# A Nanobody Against a Bacterial Glutaredoxin Domain-Containing Protein

The target is a glutaredoxin domain-containing protein from Bacteria, and the binder is a nanobody.

Target sequence: MAAKVEIYGTSFCRHCLAARQLLDARQIDYTEYLIDLMPLERAEMLRRCGRKKVPQILINNLAIGGDEDLMALDATGELDRLLSQS

Starting nanobody sequence: QVQLVESGGGLVQAGGSLRLSCAASGATVSDLMMTWFRQAPGKEREFVAAVRGSRGSTTYLPSVKGRFTISRDNAKNTVYLQMSSLKPEDTAVYYCGGKRYDYDSSGGTFEYWGQGTQVTVSS

This is the structural model for those sequences.
């Protein structure tokens, strides 16, 4: 089964762009929640991720952090492992 | 000059389906964050859905997720909102929007809006 990938971000955010660009380059589908346009999603991001700053990325409901954390997982090969779990 | 023209609104029974279209000119829809917003009488404008990026990633208001689908047809330079399982609470004027970002520090953000199309869901 394909991994569930989610990003909390805003409409205009350079770090959110970096995360999206990595996922796009890897051809990974994701859902994006725009907390500047959907204020209730800001509270949900805090509940799920424990952090107030965007981006926040989840893979199969596991909060893995922001764009720099995603890049680190990709560089070590751990991203592929997380994506293959169901 | 960027123009966004919505169409496809109308009257539909609860549980029914409708597809809205947003034809763009003066800009390429794949270069923008394309959005749908809605506004019911006496209420604030509410975000509904967005699509952006080279892969066409999507975002949905939670109350419409699973019922509405935003999509792009790049050949027709058009964005769609497929609405199903419609409820009276979905009654609103639906607006297509487009947003372009200049991520350089000297650039700006541009927003473009259509004039709206009425959707009325009867019980």
């Amino acid at each position: 089964m394909a991994a569930k990938v989610e990003i909390y971000g805003t409409s205009f955010c350079r770090h959110c762009l970096a995360a999206r660009q990595l996922l796009d380059a890897r051809q990974i589908d994701y859902t994006e929640y725009l907390i500047d346009l959907m204020p209730l999603e800001r509270a949900e991001m805090l509940r799920r991720c424990g952090r107030k700053k965007v981006p926040q990325i989840l893979i199969n409901n596991l909060a893995i952090g922001g764009d720099e954390d995603l890049m680190a997982l990709d560089a070590t090969g751990e991203l592929d492992r997380l994506l293959s779990q169901s | 000059q960027v123009q966004l023209v919505e169409s496809g609104g109308g009257l539909v029974q609860a549980g029914g389906s409708l597809r809205l279209s947003c034809a763009a000119s003066g800009a390429t829809v794949s270069d923008l964050m394309m959005t749908w917003f809605r506004q019911a009488p006496g209420k604030e404008r509410e975000f509904v859905a967005a699509v952006r990026g080279s892969r066409g990633s999507t975002t949905y208001l939670p109350s419409v997720k699973g019922r509405f689908t935003i999509s792009r047809d790049n050949a027709k330079n058009t964005v769609y909102l497929q609405m199903s399982s419609l409820k009276p609470e979905d009654t609103a004027v639906y607006y297509c929007g487009g947003k372009r970002y200049d991520y350089d520090s000297s650039g700006g953000t541009f927003e473009y809006w259509g004039q709206g199309t009425q959707v009325t869901v009867s019980s």

Every structure and outcome below is a computational prediction; no binding was measured in an assay. Residues are numbered sequentially along each chain, not by an antibody scheme.

1. The first design carried four mutations: R52H and R55K in CDR2, and Y101Q and Y103F in CDR3. Its predicted affinity decreased sharply, so the starting nanobody stayed as the reference. In the reference, R52 formed a salt bridge with target E32 and its side chain hydrogen-bonded to the backbone of T10 and S11. R55 made a salt bridge with D29, while Y101 and Y103 both packed on F12. The new contacts could not be modelled dependably. A likely reason for the drop is that glutamine is a poorer partner than tyrosine for an aromatic residue such as F12, but four changes came together and none can be singled out.

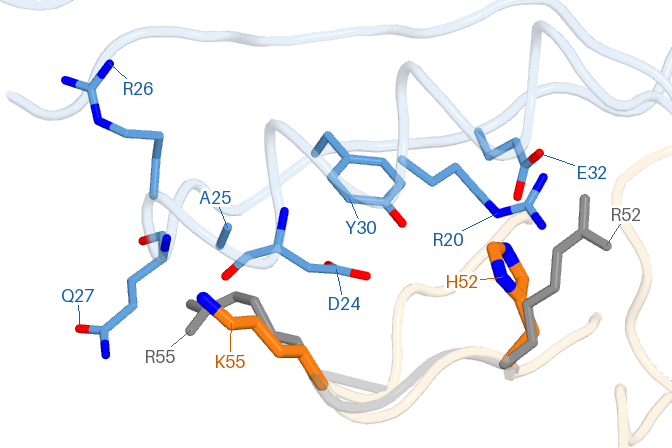
Close-up of R52H and R55K, with the variant laid onto the earlier design's pose: old side chains gray, new ones orange, and target residues, including R20, D24, Q27 and E32, blue. The close-ups each come from a single predicted structure, whose polar contacts are dashed; some don't hold up in repeat predictions, and the text doesn't count them.

2. The second design changed two CDR3 positions, S106N and G108P. It ranked better than the reference and replaced it. Neither position had a steady contact with the target before or after the change, and S57 of the binder lost its hydrogen bond to target Y30. The contacts therefore do not explain the gain. Proline restricts the backbone, so a steadier CDR3 loop is one possible reason, though the two mutations were not tested apart.

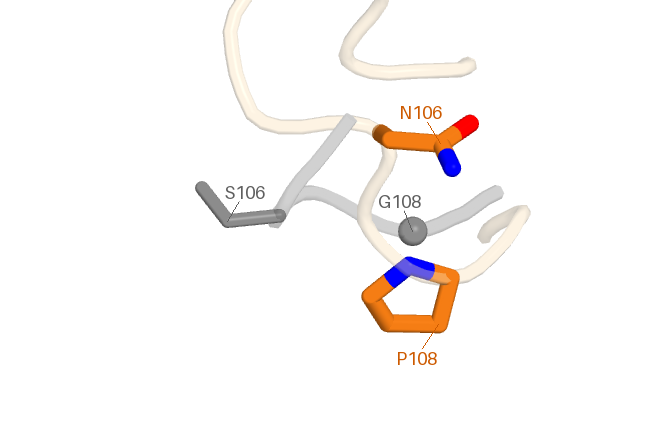
Close-up of S106N and G108P, with the old binder laid onto the new pose; no target residue lies close enough to be drawn.

3. The third design combined R55K in CDR2 with D102N in CDR3. Computed binding went down, and the reference was kept. R55 had packed on D24, Q27 and I28 of the target, formed a salt bridge with D29, and used its side chain to hydrogen-bond to the backbone of Q27. D102 had no steady contact. Lysine keeps the positive charge but has fewer groups for hydrogen bonding, which may have weakened this cluster of contacts. The variant's own contacts were too uncertain to confirm that.

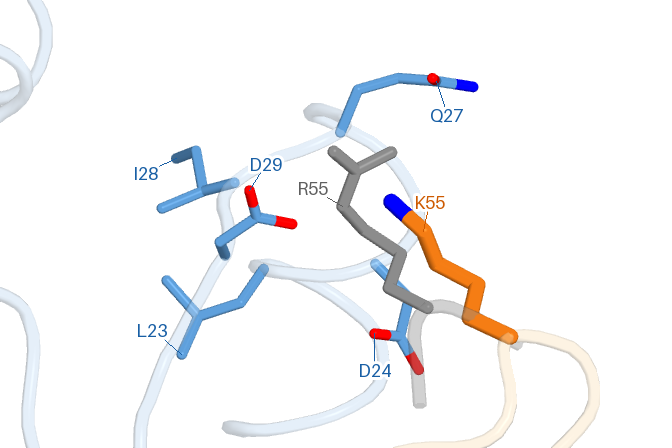
Close-up of R55K beside target residues L23, D24, Q27, I28 and D29.

4. Next came G53K in CDR2 and K99S in CDR3. This design scored far below the reference, which was retained. G53 had only grazed target D24, whereas K99 had packed on F12. Serine is much shorter than lysine and probably could not cover F12 as well. A lysine near D24 might look attractive on charge alone, yet any such benefit did not rescue the pair, and the model gave no reliable view of either new side chain.

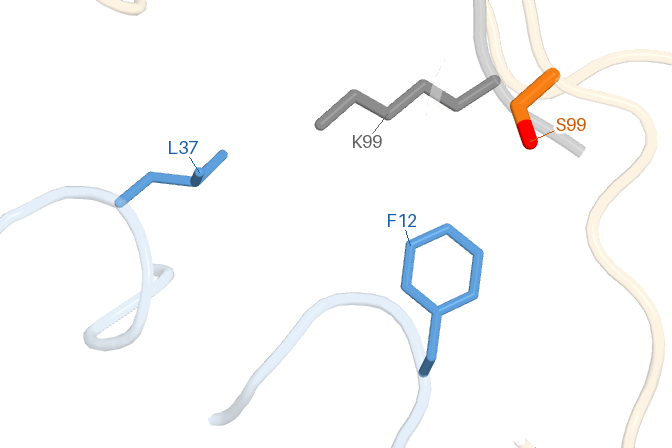
Close-up of K99S, with target residues F12 and L37.

5. The fifth design held four mutations: R52K, R55K and S57V in CDR2, and R100M in CDR3. Predicted affinity decreased by a wide margin, and the reference did not change. R52 had been paired with E32 and hydrogen-bonded through its side chain to the backbone of T10 and S11; R55 had been paired with D29; S57 had packed on Y30; R100 had made only slight contact with F12. Both lysines preserve charge, so charge alone may not be enough where arginine also makes hydrogen bonds. With four changes at once and no trustworthy new contacts, this remains a suggestion.

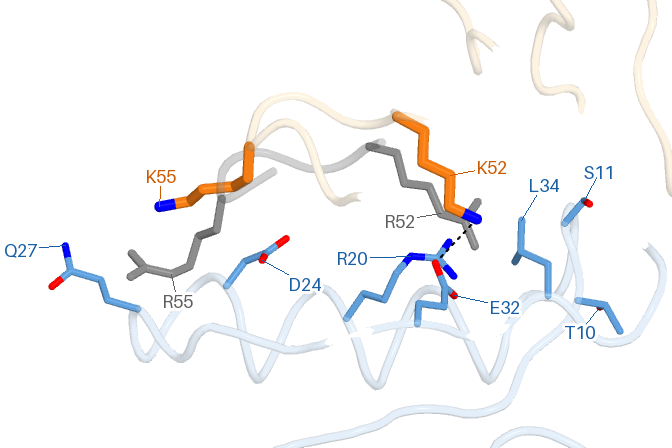
Close-up of R52K and R55K, with target residues including S11, R20, D24, Q27 and E32.

6. Two CDR2 mutations followed, R55H and S57I. The design was predicted to be much the weaker binder, so the reference stood. The arginine had reached D24, Q27, I28 and D29 on the target, and S57 had packed on Y30. Histidine is shorter than arginine and mostly uncharged at neutral pH, so it was probably a poor replacement in the salt bridge with D29. The part played by isoleucine at position 57 cannot be separated, as the altered interface was not resolved.

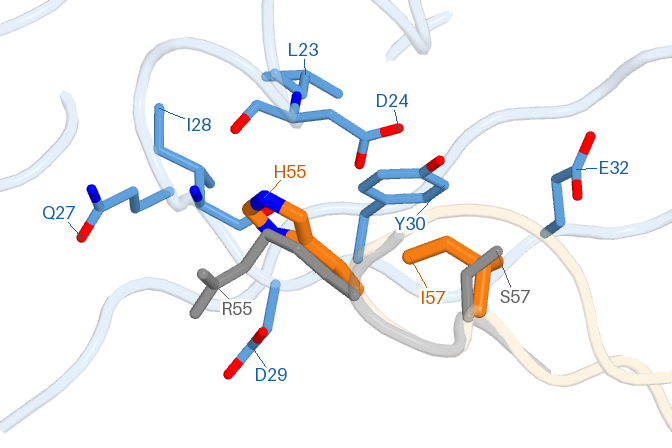
Close-up of R55H and S57I, with the variant laid onto the earlier design's pose and target residues including D24, Q27, D29 and Y30.

7. The seventh design paired M33I in CDR1 with Y101F in CDR3. It ranked far worse than the reference, which was kept. M33 had lain lightly against S11, L34 and L37, and Y101 had packed on F12. Both replacements are still hydrophobic, and phenylalanine keeps the aromatic ring, losing only the hydroxyl. The recorded contacts do not account for so large a drop, and no dependable contacts were predicted for the variant.

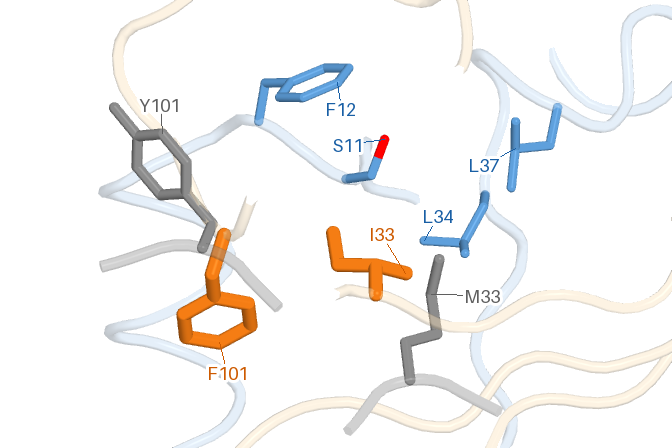
Close-up of M33I and Y101F, with target residues S11, F12, L34 and L37.

8. M33L in CDR1 was then combined with N106P in CDR3. Computed binding went down steeply, and the reference remained in place. M33 had only light contact with S11, L34 and L37, and N106 had no steady contact at all. Leucine is similar to methionine in character, so lost contacts offer little explanation. Proline at 106 may have strained the loop, but the prediction leaves the two mutations entangled.

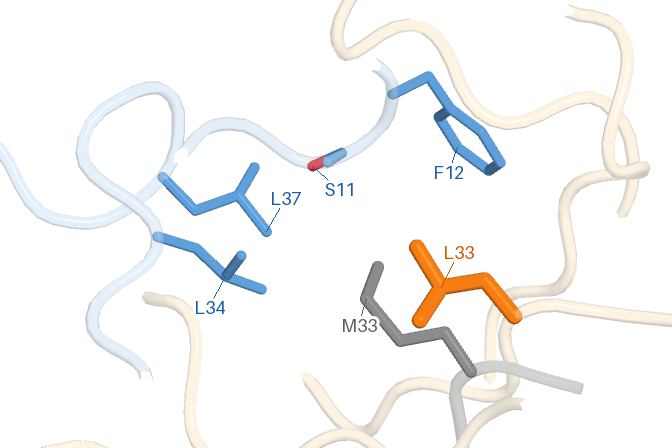
Close-up of M33L, with target residues S11, F12, L34 and L37.

9. The ninth design carried S57D and T59I in CDR2 and D102N in CDR3. Its predicted affinity increased, and it became the new reference. T59 had hydrogen-bonded through its side chain to the backbone of E32; I59 gave that up but still packed on E32 and L34. D57 lost the packing on Y30 and sat near D24, a like charge. N102 just reached F12. Elsewhere, R55 gained a salt bridge with D24, P62 packed on E41, and K65 hydrogen-bonded to T31, while R52 lost its packing on R20 and its hydrogen bond to T10. Isoleucine's greasier side chain plausibly suits L34, but the gain belongs to the set of three.

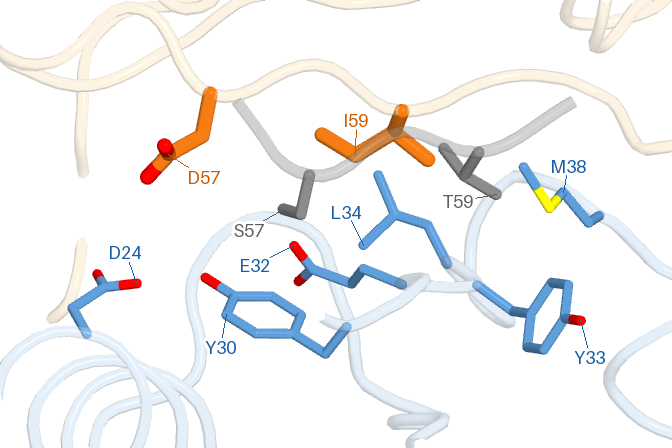
Close-up of S57D and T59I, with target residues D24, Y30, E32, Y33, L34 and M38.

10. The tenth design joined M33F in CDR1 to I59T in CDR2, the latter restoring the starting residue. Together they were predicted to be strongly harmful, and the reference was unchanged. M33 had by now settled on S11 and F12, and I59 on E32 and L34. Threonine is smaller and more polar than isoleucine, so it probably covered L34 less well. Phenylalanine's extra bulk could also have mattered, and the uncertain model cannot divide the loss between them.

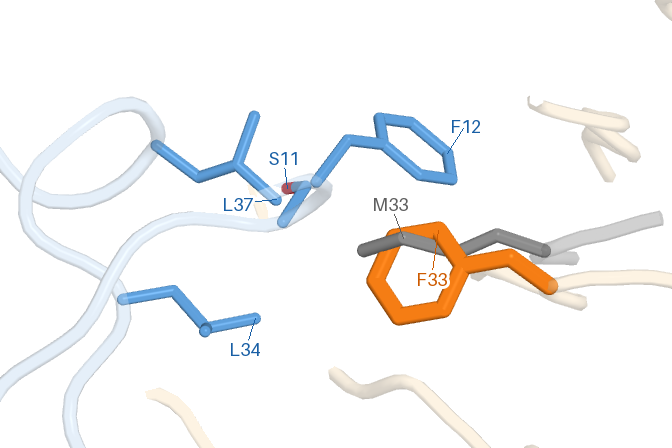
Close-up of M33F, with target residues S11, F12, L34 and L37.

11. Four mutations came next: S30T in CDR1, R55K in CDR2, and R100K and T109S in CDR3. The design scored above the reference and took its place. K55 kept both the packing and the salt bridge that R55 had made with D24, as expected for a swap between two positive side chains. K100 touched F12 as lightly as R100 had, and positions 30 and 109 had no steady contact in either design. D104 lost a salt bridge with R14. The contacts thus show what was preserved, not why the prediction improved.

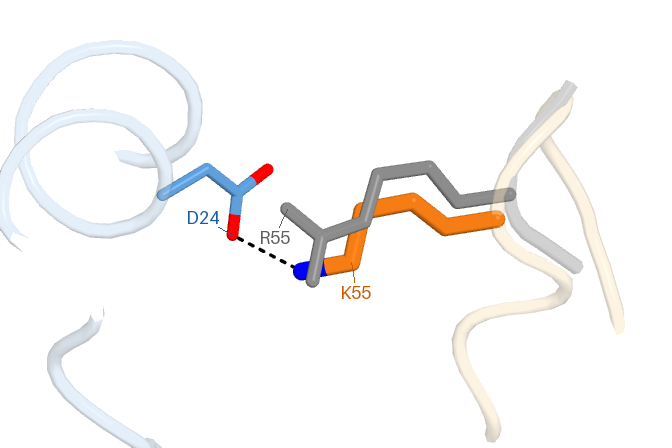
Close-up of R55K beside target residue D24.

12. The twelfth design tested D57G in CDR2 with Y101M in CDR3. Computed binding went down, so the reference was retained. Glycine removed the like charge near D24, yet that relief did not produce a better design. M101 still packed on F12, but methionine lacks tyrosine's aromatic ring, which may have made it a weaker partner there. The two effects were not separated.

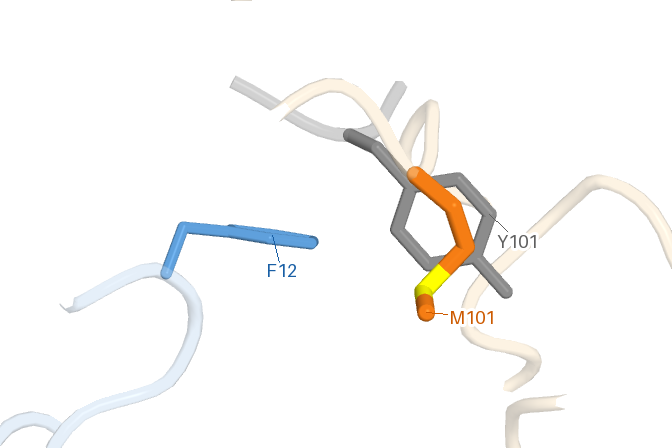
Close-up of Y101M beside target residue F12.

13. D57N in CDR2 was combined with three CDR3 mutations, Y101D, Y103F and D104N. The design ranked worse, leaving the reference as it was. N57 exchanged the like charge for a hydrogen bond to D24. Against that, D101 left F12 and merely brushed S11, and M33 also lost its packing on F12. F103 still packed on F12, C13, R14 and L17, but the side-chain hydrogen bond to R20 and the backbone hydrogen bond to R14 were gone. N104 lost a slight contact with R14. The likeliest cost was a small charged side chain replacing an aromatic one against F12, though four mutations share the result.

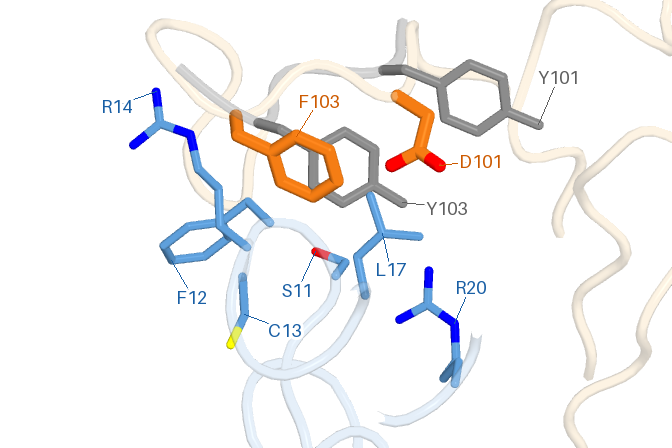
Close-up of Y101D and Y103F, with target residues S11, F12, C13, R14, L17 and R20.

14. The fourteenth design made K99G and N102S, both in CDR3. It was predicted to be harmful overall, and the reference was kept. K99 had packed on F12, but G99 hardly met it, and S102 lost N102's light touch on the same residue. Y103 no longer packed on F12 or C13. M33 moved its packing from F12 to L34, and R52 gained contact with R20 and a hydrogen bond to S11, but these gains did not compensate. Glycine has no side chain to cover F12, a plausible reason for the decline.

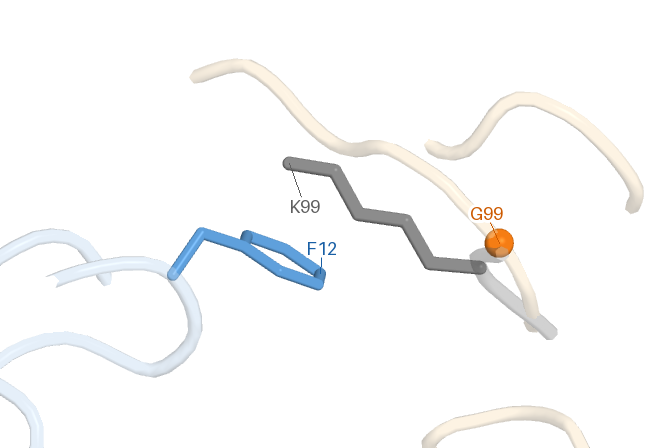
Close-up of K99G beside target residue F12.

15. The next design combined R52Q in CDR2 with K99S, Y101E and Y103E in CDR3. Predicted affinity decreased greatly, and the reference held. R52 had bridged to E32, while K99, Y101 and Y103 had all packed on F12; Y103 had also hydrogen-bonded to R20. Glutamate is charged and lacks an aromatic ring, so two of them were probably a poor match for F12. Glutamine also gave up the positive charge facing E32. The separate costs are unknown, because the new interface could not be placed with any certainty.

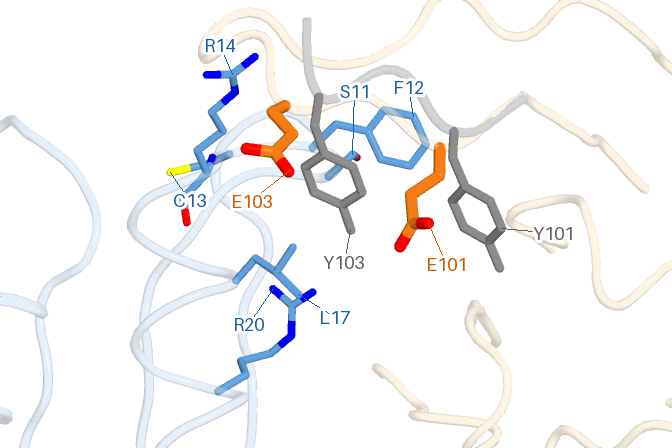
Close-up of Y101E and Y103E, with the variant laid onto the earlier design's pose and target residues including F12, R14, L17 and R20.

16. The sixteenth design carried I59L in CDR2 and N102V and Y103F in CDR3. It scored far below the reference, which was not replaced. I59 had packed on E32 and L34, N102 had lightly touched F12, and Y103 had packed on F12, C13, R14 and L17 while hydrogen-bonding to R20. Phenylalanine lacks the hydroxyl needed for that last bond, which may have contributed. Leucine is close to isoleucine in size and greasiness, so its effect is harder to judge, and the variant's contacts were not reliably predicted.

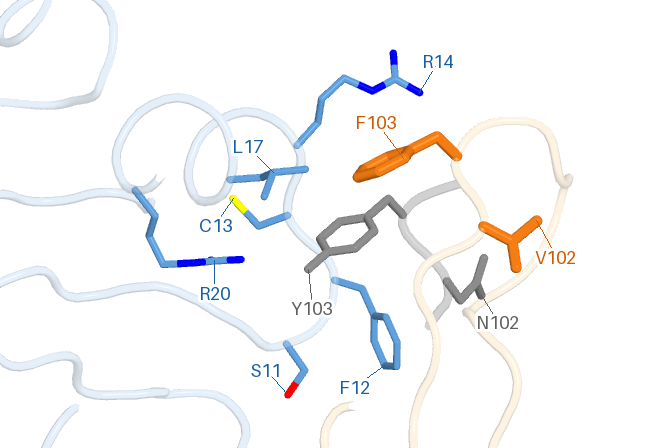
Close-up of N102V and Y103F, with target residues S11, F12, C13, R14, L17 and R20.

The best design overall was the one from trial 11, predicted to bind far better than the starting nanobody. It differs from the start by S30T, R55K, S57D, T59I, R100K, D102N, S106N, G108P and T109S.

Final nanobody sequence: QVQLVESGGGLVQAGGSLRLSCAASGATVTDLMMTWFRQAPGKEREFVAAVRGSKGDTIYLPSVKGRFTISRDNAKNTVYLQMSSLKPEDTAVYYCGGKKYNYDSNGPSFEYWGQGTQVTVSS

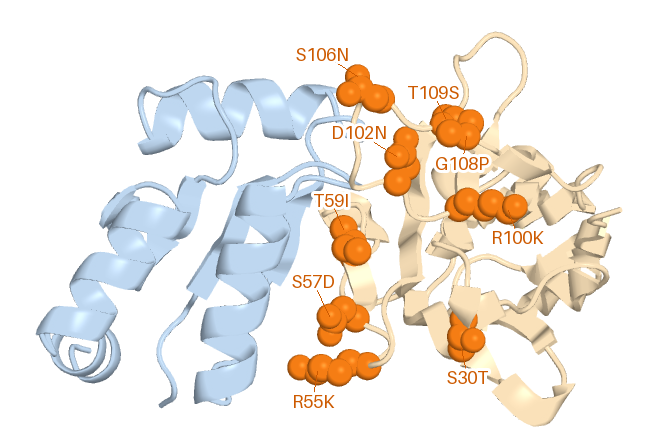
The whole final complex, with the target pale blue, the binder pale orange, and the side chains that differ from the start shown as orange spheres.

What this target wants from a binder

The predictions favor a binder that covers F12, in a loop of the target, with Y101, Y103 and K99. Tyrosine is the preferred choice at 101 and 103: every replacement tried there, even phenylalanine, appeared in a design that ranked worse, though always with other mutations. At 99, a long side chain is favored over serine or glycine. M33 supports the same area, and isoleucine, leucine and phenylalanine all appeared there in losing combinations.

Around this center, charge matters. R52 faces E32, and histidine, lysine and glutamine each came with a large predicted loss. Position 55 favors a positive side chain near D24, but context counts: lysine featured in three losing designs before it appeared in a winning one, by which time R55 was already paired with D24. At 59, isoleucine against L34 is favored over threonine or leucine, again with the doubt that other positions changed too.

Some results resist simple rules. D57 sits near the like-charged D24, yet neither glycine nor asparagine there came with an improvement. N106 and P108 helped as a pair without touching the target, so loop residues away from the interface deserve attention. The predictions advise against putting acidic side chains on F12, shortening K99, or altering several central contacts at once.